The target is an SH3 domain-containing protein from Paracoccus tegillarcae, possibly just one domain of it: MRRAHVSALLALTIATGCAAGSGAVVKGAGSDDLLKLRGGPGLDQEIIIGLPDGARLTRQNCVTNNGKVWCWVFLTEKPSVSGYVSADYLAHR

The starting design is a 66-residue minibinder: ESDEEFFRAYREVFTAEGSPEARKKPLRRLLRFIKEGKMSKKAAESFRELAEVFPEELKEVEEEED

This is the structural model for those sequences.
């Protein structure tokens, strides 16, 4: 049986097999209490932008700082928007 | 209040699916809040940050309004 849409097979296969990081979504931040995307792993790091509940992220490596877990993420549909967020507000997609 | 409506549209910018066009509708709504001046300092700060992240999309929406 043939796969229906294999016209770009190598590129699609490699992208699927090399999917970097885990799919995640912002959850629990609230309607106007946004999850802060920061330049580094910590509450004392610069804020880049507030991410609302439902924002789709790709999660990369995580680090622990002062007992809190911070993960490097990027917006799945706009990867130039990247930084650290508290893992407390990431749900598995 | 107007902040609830603002952040509802703000959230739609991030949750829109399909294409860059899907982001333009909520961006248009945000621009109207800005032009009308009906927003808190918190909402205005959030918009400034958003404009730095989505500059091309916002520029296109602004040009369409003219």
């Amino acid at each position: 049986m043939r796969r229906a849409h294999v016209s770009a097979l190598l590129a699609l296969t490699i992208a699927t097999g090399c999917a970097a990081g885990s799919g995640a979504v912002v959850k629990g931040a609230g309607s106007d209490d946004l999850l802060k995307l920061r330049g580094g792993p910590g509450l004392d790091q610069e804020i880049i932008i507030g991410l609302p509940d439902g924002a789709r992220l790709t999660r990369q490596n995580c680090v622990t700082n002062n007992g809190k877990v911070w993960c490097w993420v990027f917006l799945t549909e706009k990867p130039s928007v990247s930084g650290y967020v508290s893992a407390d507000y990431l749900a598995h997609r | 209040e107007s902040d609830e409506e603002f952040f509802r549209a703000y959230r739609e910018v991030f949750t829109a699916e399909g294409s860059p066009e899907a982001r333009k509708k909520p961006l248009r709504r945000l621009l109207r809040f800005i032009k009308e001046g009906k927003m808190s300092k918190k909402a205005a700060e959030s918009f400034r940050e958003l404009a730095e992240v989505f500059p091309e999309e916002l520029k296109e929406v602004e040009e369409e309004e003219d």

The site on the target combines strand residues, including I48, I49, G50, L51, A55, R56 and L75, with loops bearing D32, L34, P52, E77, K78 and V81. The binder initially meets it through helix 1, the following loop, and the stretch from helix 3 into helix 4. All structures and outcomes here come from computation, and none has been measured experimentally. Each mutant is made from the running best and compared with it.

The mutant F7T+R23H+K42S shows a loss of predicted affinity. Binder F7 rests against target D32, and K42 forms a salt bridge and a backbone hydrogen bond with the same residue. Neither short replacement keeps a steady contact, while position 23 grazes target E77 either way. Releasing D32 may explain the loss, although backbone hydrogen bonds from binder T15 and A16 to target R56 also disappear.

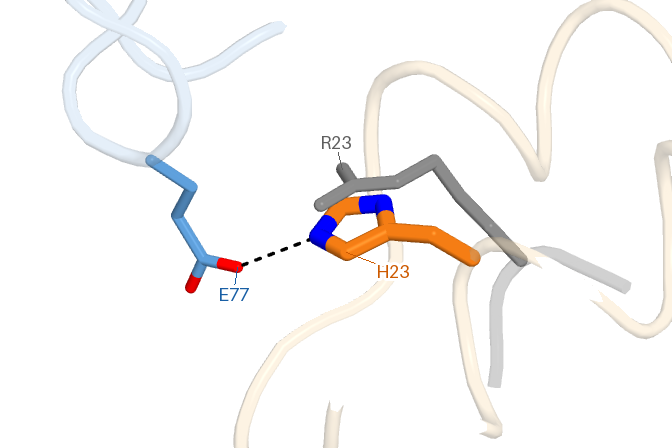
R23H near target E77, with the old side chain gray, the new one orange and target residues blue. Here and below, any dashes link polar atoms that lie close in one sampled model; the description keeps to bonds found in a majority of the models.

With F7R+Y10D+E17D, modelled affinity falls sharply. No reliable bound arrangement emerges, so only the old contacts can be read. Binder Y10, in helix 1, lies against target L34 and P52 and hydrogen-bonds to the backbone of G50. A charged aspartate seems ill suited to that nonpolar surface, but F7 and the E17 salt bridge to target R56 are altered too.

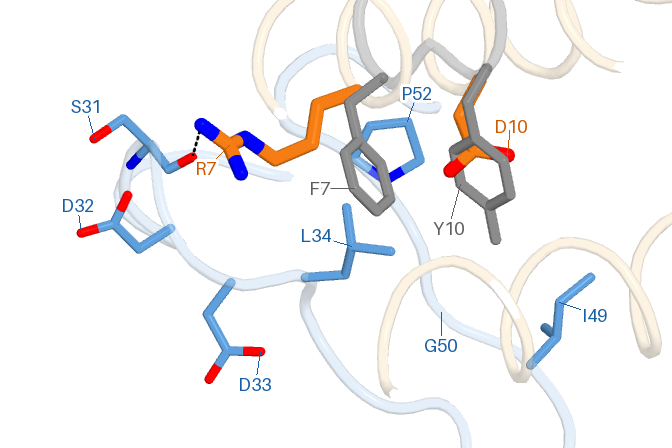
F7R and Y10D among target D32, L34, G50 and P52.

T15E+A16Y leaves the predicted stability of the complex about unchanged. At the end of helix 1, position 15 gives up its contact with target G54, the new Y16 only brushes target E77, and both backbone hydrogen bonds to target R56 go. Those bonds appear dispensable, and the starting design stays in place.

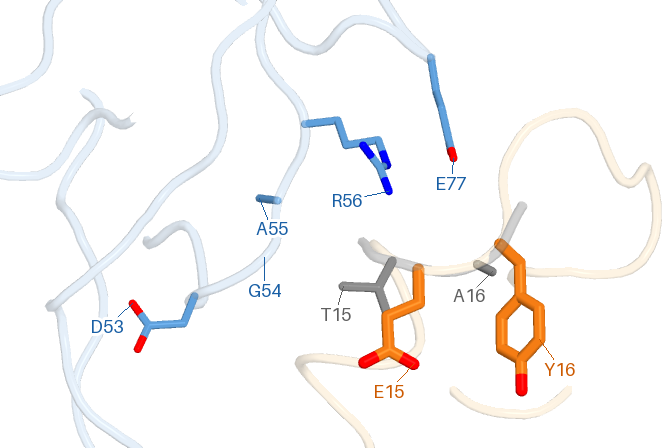
T15E and A16Y beside target G54, R56 and E77.

The Y10V+K42N+V53D mutant is expected to bind far worse, and its placement is uncertain. It removes the tyrosine ring, gives up the lysine that pairs with target D32, and puts a charge where binder V53 meets the hydrophobic target residues I49 and V81. Any of these could be costly.

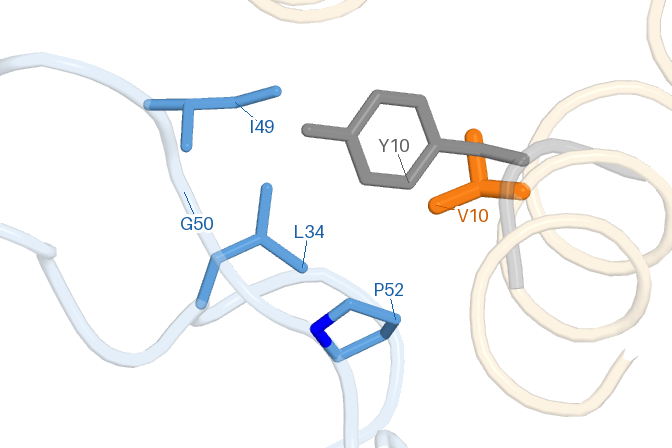
Y10V, laid onto the earlier design's pose, near target L34, G50 and P52.

Y10L+E57D is predicted to impair binding. Leucine still covers target L34 and P52 but lacks the tyrosine's hydrogen bond to G50, a backbone that binder E49 now bonds to instead. In helix 4, the shorter D57 loses the salt bridge to target K78. Either lost polar contact could contribute.

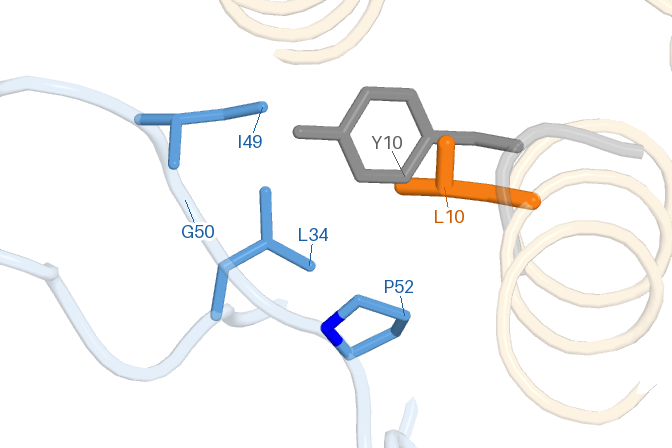
Y10L against target L34, I49, G50 and P52.

E17R+E49Q+V53N brings a gain in predicted affinity and becomes the running best. In helix 3, N53 keeps the valine's contact with target I49, gives up V81, and adds a hydrogen bond to the backbone of target I48, while Q49 stays against I49. An amide suits a strand's exposed backbone, which may explain the gain, though no edit is isolated. The gain comes despite the loss of the position 17 salt bridge and the T15 and A16 hydrogen bonds to target R56.

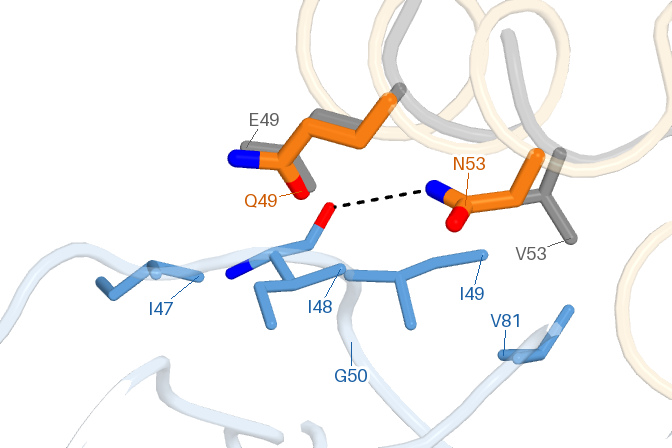
V53N and E49Q alongside target I48, I49 and V81.

For Y10H+A16I, computed affinity drops steeply and no dependable complex is found. Binder A16 only skims target E77, so suspicion falls on position 10. Histidine is aromatic, but being shorter and more polar it may not both cover target L34 and P52 and reach G50.

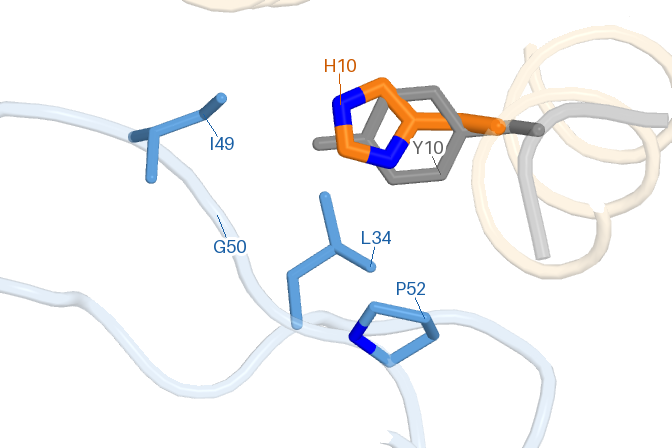
Y10H near target L34, G50 and P52.

F7R+S46T+E57D stabilizes the modelled complex, and all three edits are carried forward. Binder F7, by now only marginally in touch with target L34, gives way to an arginine that forms a salt bridge with target D32. T46 remains peripheral. D57 keeps the bridge to target K78 this time, joined by binder E56, while F54 gains contact with target L75 and R17 with target R56. Better charge pairing is a plausible cause. F7R and E57D each appeared earlier in weaker mutants, both times alongside the removal of Y10.

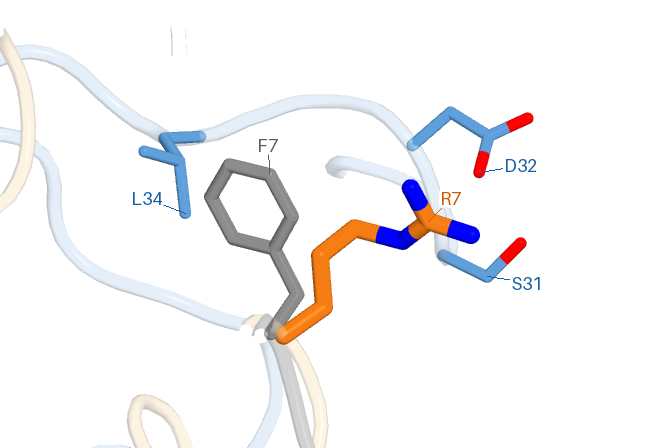
F7R beside target S31, D32 and L34.

The R11K+S19G mutant is expected to bind about as well as the running best and is not kept. Lysine lies on target P52 as arginine does. In the binder's loop, G19 adds a backbone hydrogen bond to target E77, without evident benefit.

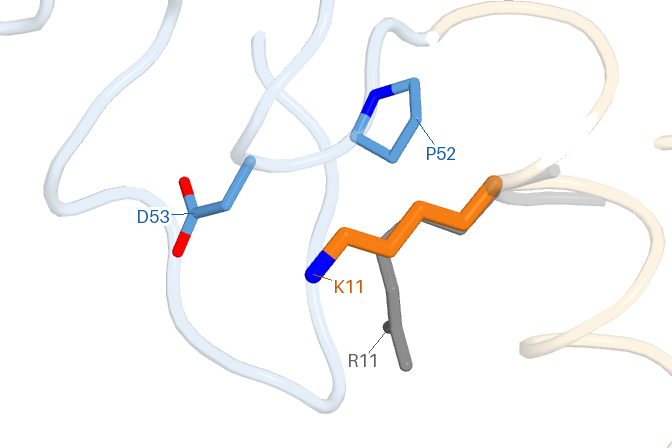
R11K next to target P52 and D53.

S2P+A43P makes no appreciable difference to predicted binding and is also set aside. Neither position, in helices 1 and 3 respectively, holds a steady contact with the target before or after.

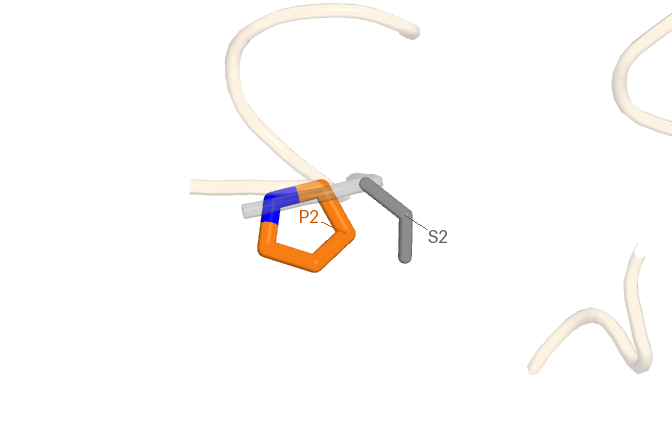
S2P, with no target residue close enough to be drawn.

R11K+F14L+E36A gives parity in predicted affinity, leaving the running best as it is. Binder F14 sits in a hydrophobic patch formed by target I49, L51, P52, A55 and L75, of which leucine retains only P52. Binder Y10 also slips off P52, and F54 off L75. K11 stays on P52, and position 36 is outside the interface. The contacts do not explain why so much lost packing costs so little.

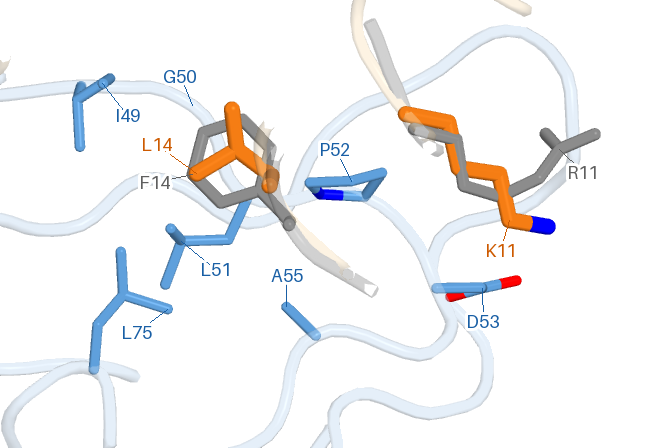
F14L and R11K by target I49, L51, P52, A55 and L75.

With F14T+D57S, computed affinity is far lower and the binder has no convincing position. Threonine is small and partly polar for the patch that phenylalanine covers, and serine cannot form a salt bridge with target K78. Position 14 may need at least a leucine's hydrophobic bulk, but the two effects cannot be separated.

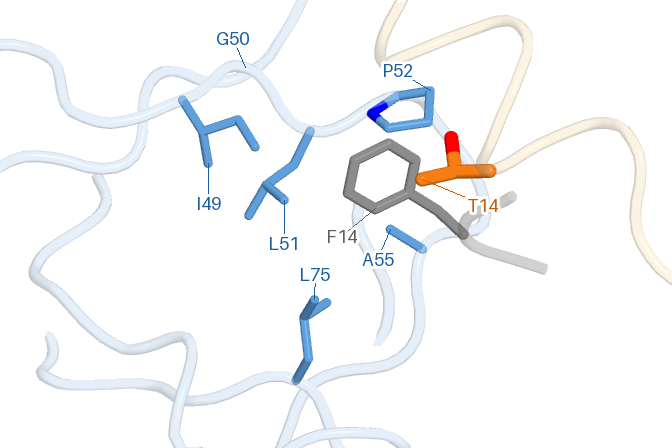
F14T facing target I49, L51, P52, A55 and L75.

R11K+D66Q is predicted to stabilize the complex and becomes the running best. K11 keeps the contact with target P52, and the terminal residue 66 has no steady contact in either form. Since R11K appeared in two neutral mutants, removing the terminal side-chain charge may matter, but the contacts offer no explanation.

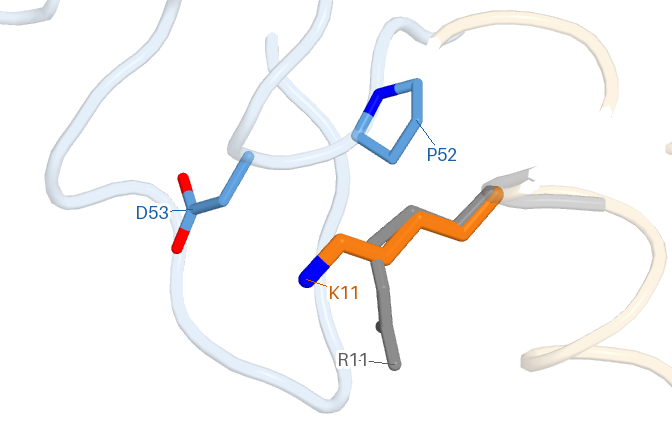
R11K at target P52 and D53.

The Q49R+F54V mutant is expected to bind much worse. R49 stays on target I49 and adds packing and a backbone hydrogen bond with target I47. However, binder F54, in the loop after helix 3, spans target L75 and K78, whereas valine reaches only K78. The hydrogen bonds that binder G18 and R23 now make to target E77 vanish too, as does the packing of R23 on K78. Loosening this side of the site seems to outweigh the new contacts.

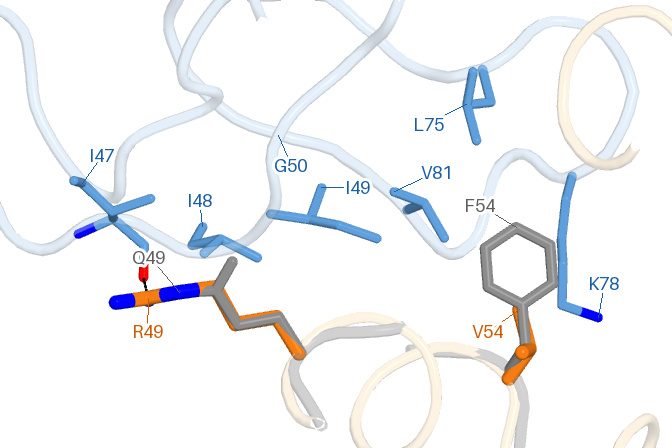
Q49R and F54V with target I47, I49, L75 and K78.

Y10R+S19D+K42L is predicted to impair binding severely, with no trustworthy bound structure. Binder S19 and K42 have only glancing contacts at this stage, so replacing the tyrosine over target L34 and P52 with a flexible, charged chain is the likeliest cause. D19 could also be repelled by target E77.

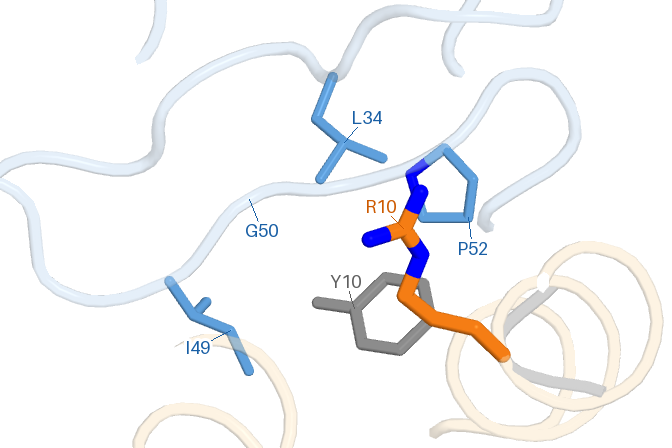
Y10R, overlaid on the earlier design's pose, near target L34, G50 and P52.

K11R+R17Y+R23H produces a large loss of predicted affinity. R11 still touches target P52, and Y17 lies against target R56 and E77, removing a close pairing of positive charges. Yet H23, in helix 2, loses the arginine's hydrogen bond to the backbone of target E77 and its packing on K78, and binder F54 leaves target L75. The long arginine at 23 may help secure this target loop despite the like charge of K78.

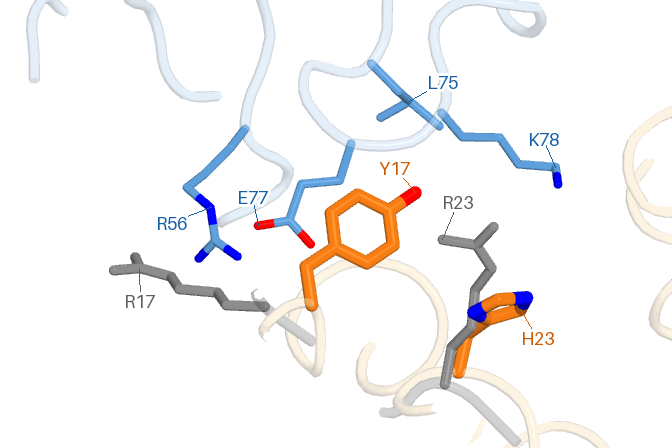
R17Y and R23H around target R56, E77 and K78.

For G18E+F54M+D57E, modelled affinity goes down. E18 trades glycine's backbone hydrogen bond to target E77 for contact between like charges, and M54 keeps target K78 but not L75. Binder R17 leaves target R56, and R23 loses its bond to E77. Because E57 preserves the salt bridge to K78, the other two edits are the likelier causes.

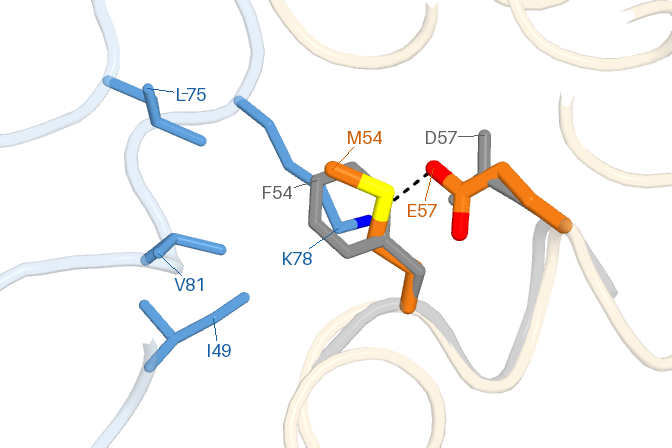
F54M and D57E near target L75, K78 and V81.

Y10T+R17M+G18N strongly destabilizes the predicted complex, leaving its geometry unresolved. Threonine is probably too short to reproduce the tyrosine's contacts with target L34, P52 and G50. The other edits alter the binder loop that meets target R56 and E77, so they may share responsibility.

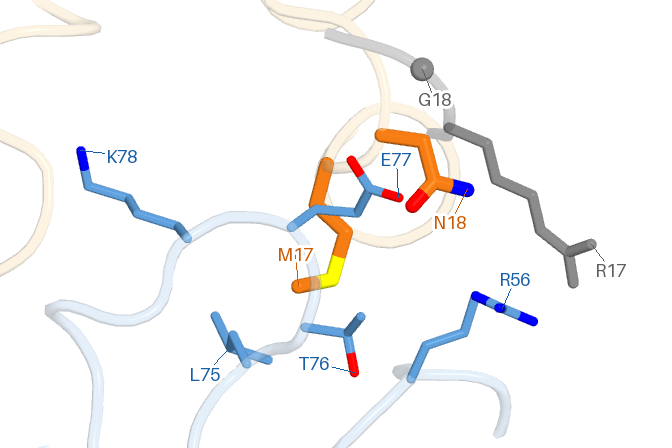
R17M and G18N, laid onto the earlier design's pose, near target R56, E77 and K78.

The R23K+F54W+D57E mutant is expected to bind far worse, despite new contacts. W54 extends to target I49 and V81 while keeping L75 and K78, and E57 retains its salt bridge. K23 forms a salt bridge with target E77 but approaches the positive R56 and loses the arginine's backbone bond. The hydrogen bonds from binder G18 to target E77 and from N53 to target I48 also break. The larger ring may displace its neighbours, although R23K could equally contribute.

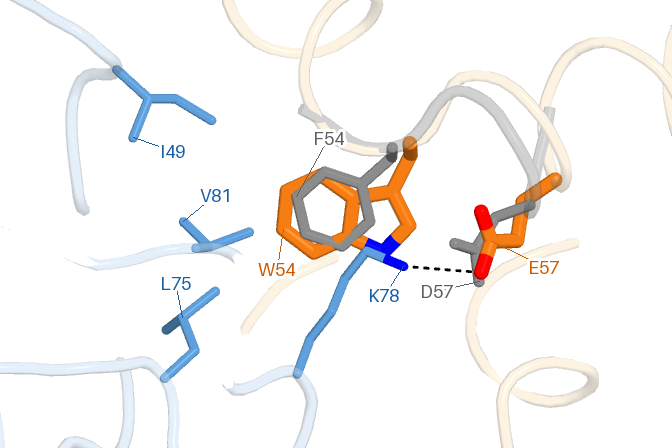
F54W and D57E against target I49, L75, K78 and V81.

The best design overall carries F7R+R11K+E17R+S46T+E49Q+V53N+E57D+D66Q. It has a confidently modelled interface and is predicted to bind far better than the start: ESDEEFRRAYKEVFTARGSPEARKKPLRRLLRFIKEGKMSKKAAETFRQLAENFPEDLKEVEEEEQ

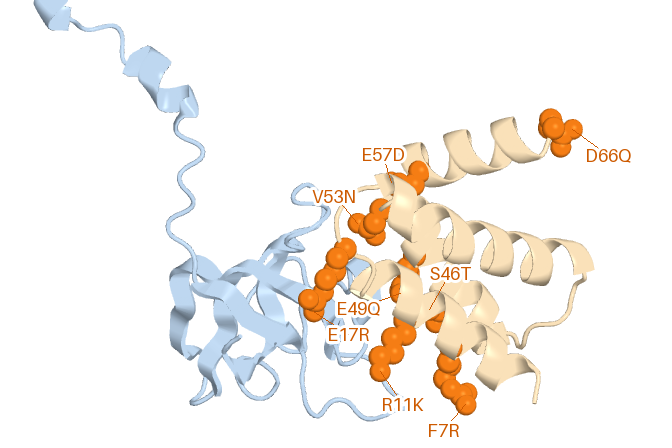
The whole final complex, with the target pale blue, the binder pale orange and side chains that differ from the start as orange spheres.

The predictions favor a binder that covers this target's hydrophobic surface and anchors its margins with backbone hydrogen bonds and salt bridges. The most consistent preference is tyrosine at binder position 10, lying over target L34 and P52 and bonding to G50. Every mutant replacing it fares worse, though each carries other edits too. Position 14 suits a sizeable hydrophobic side chain, with leucine tolerated in place of phenylalanine. At 54, phenylalanine spanning target L75 and K78 is favored over the smaller, more flexible and larger alternatives tried.

Around that core, the favored designs have arginine at 7 for target D32, asparagine at 53 for the backbone of target I48, acidic residues at 56 and 57 for target K78, and glycine at 18 with arginine at 23 for target E77. The predictions argue against small polar residues in the hydrophobic patch, an acid facing E77, and added contacts that come at the expense of existing backbone hydrogen bonds.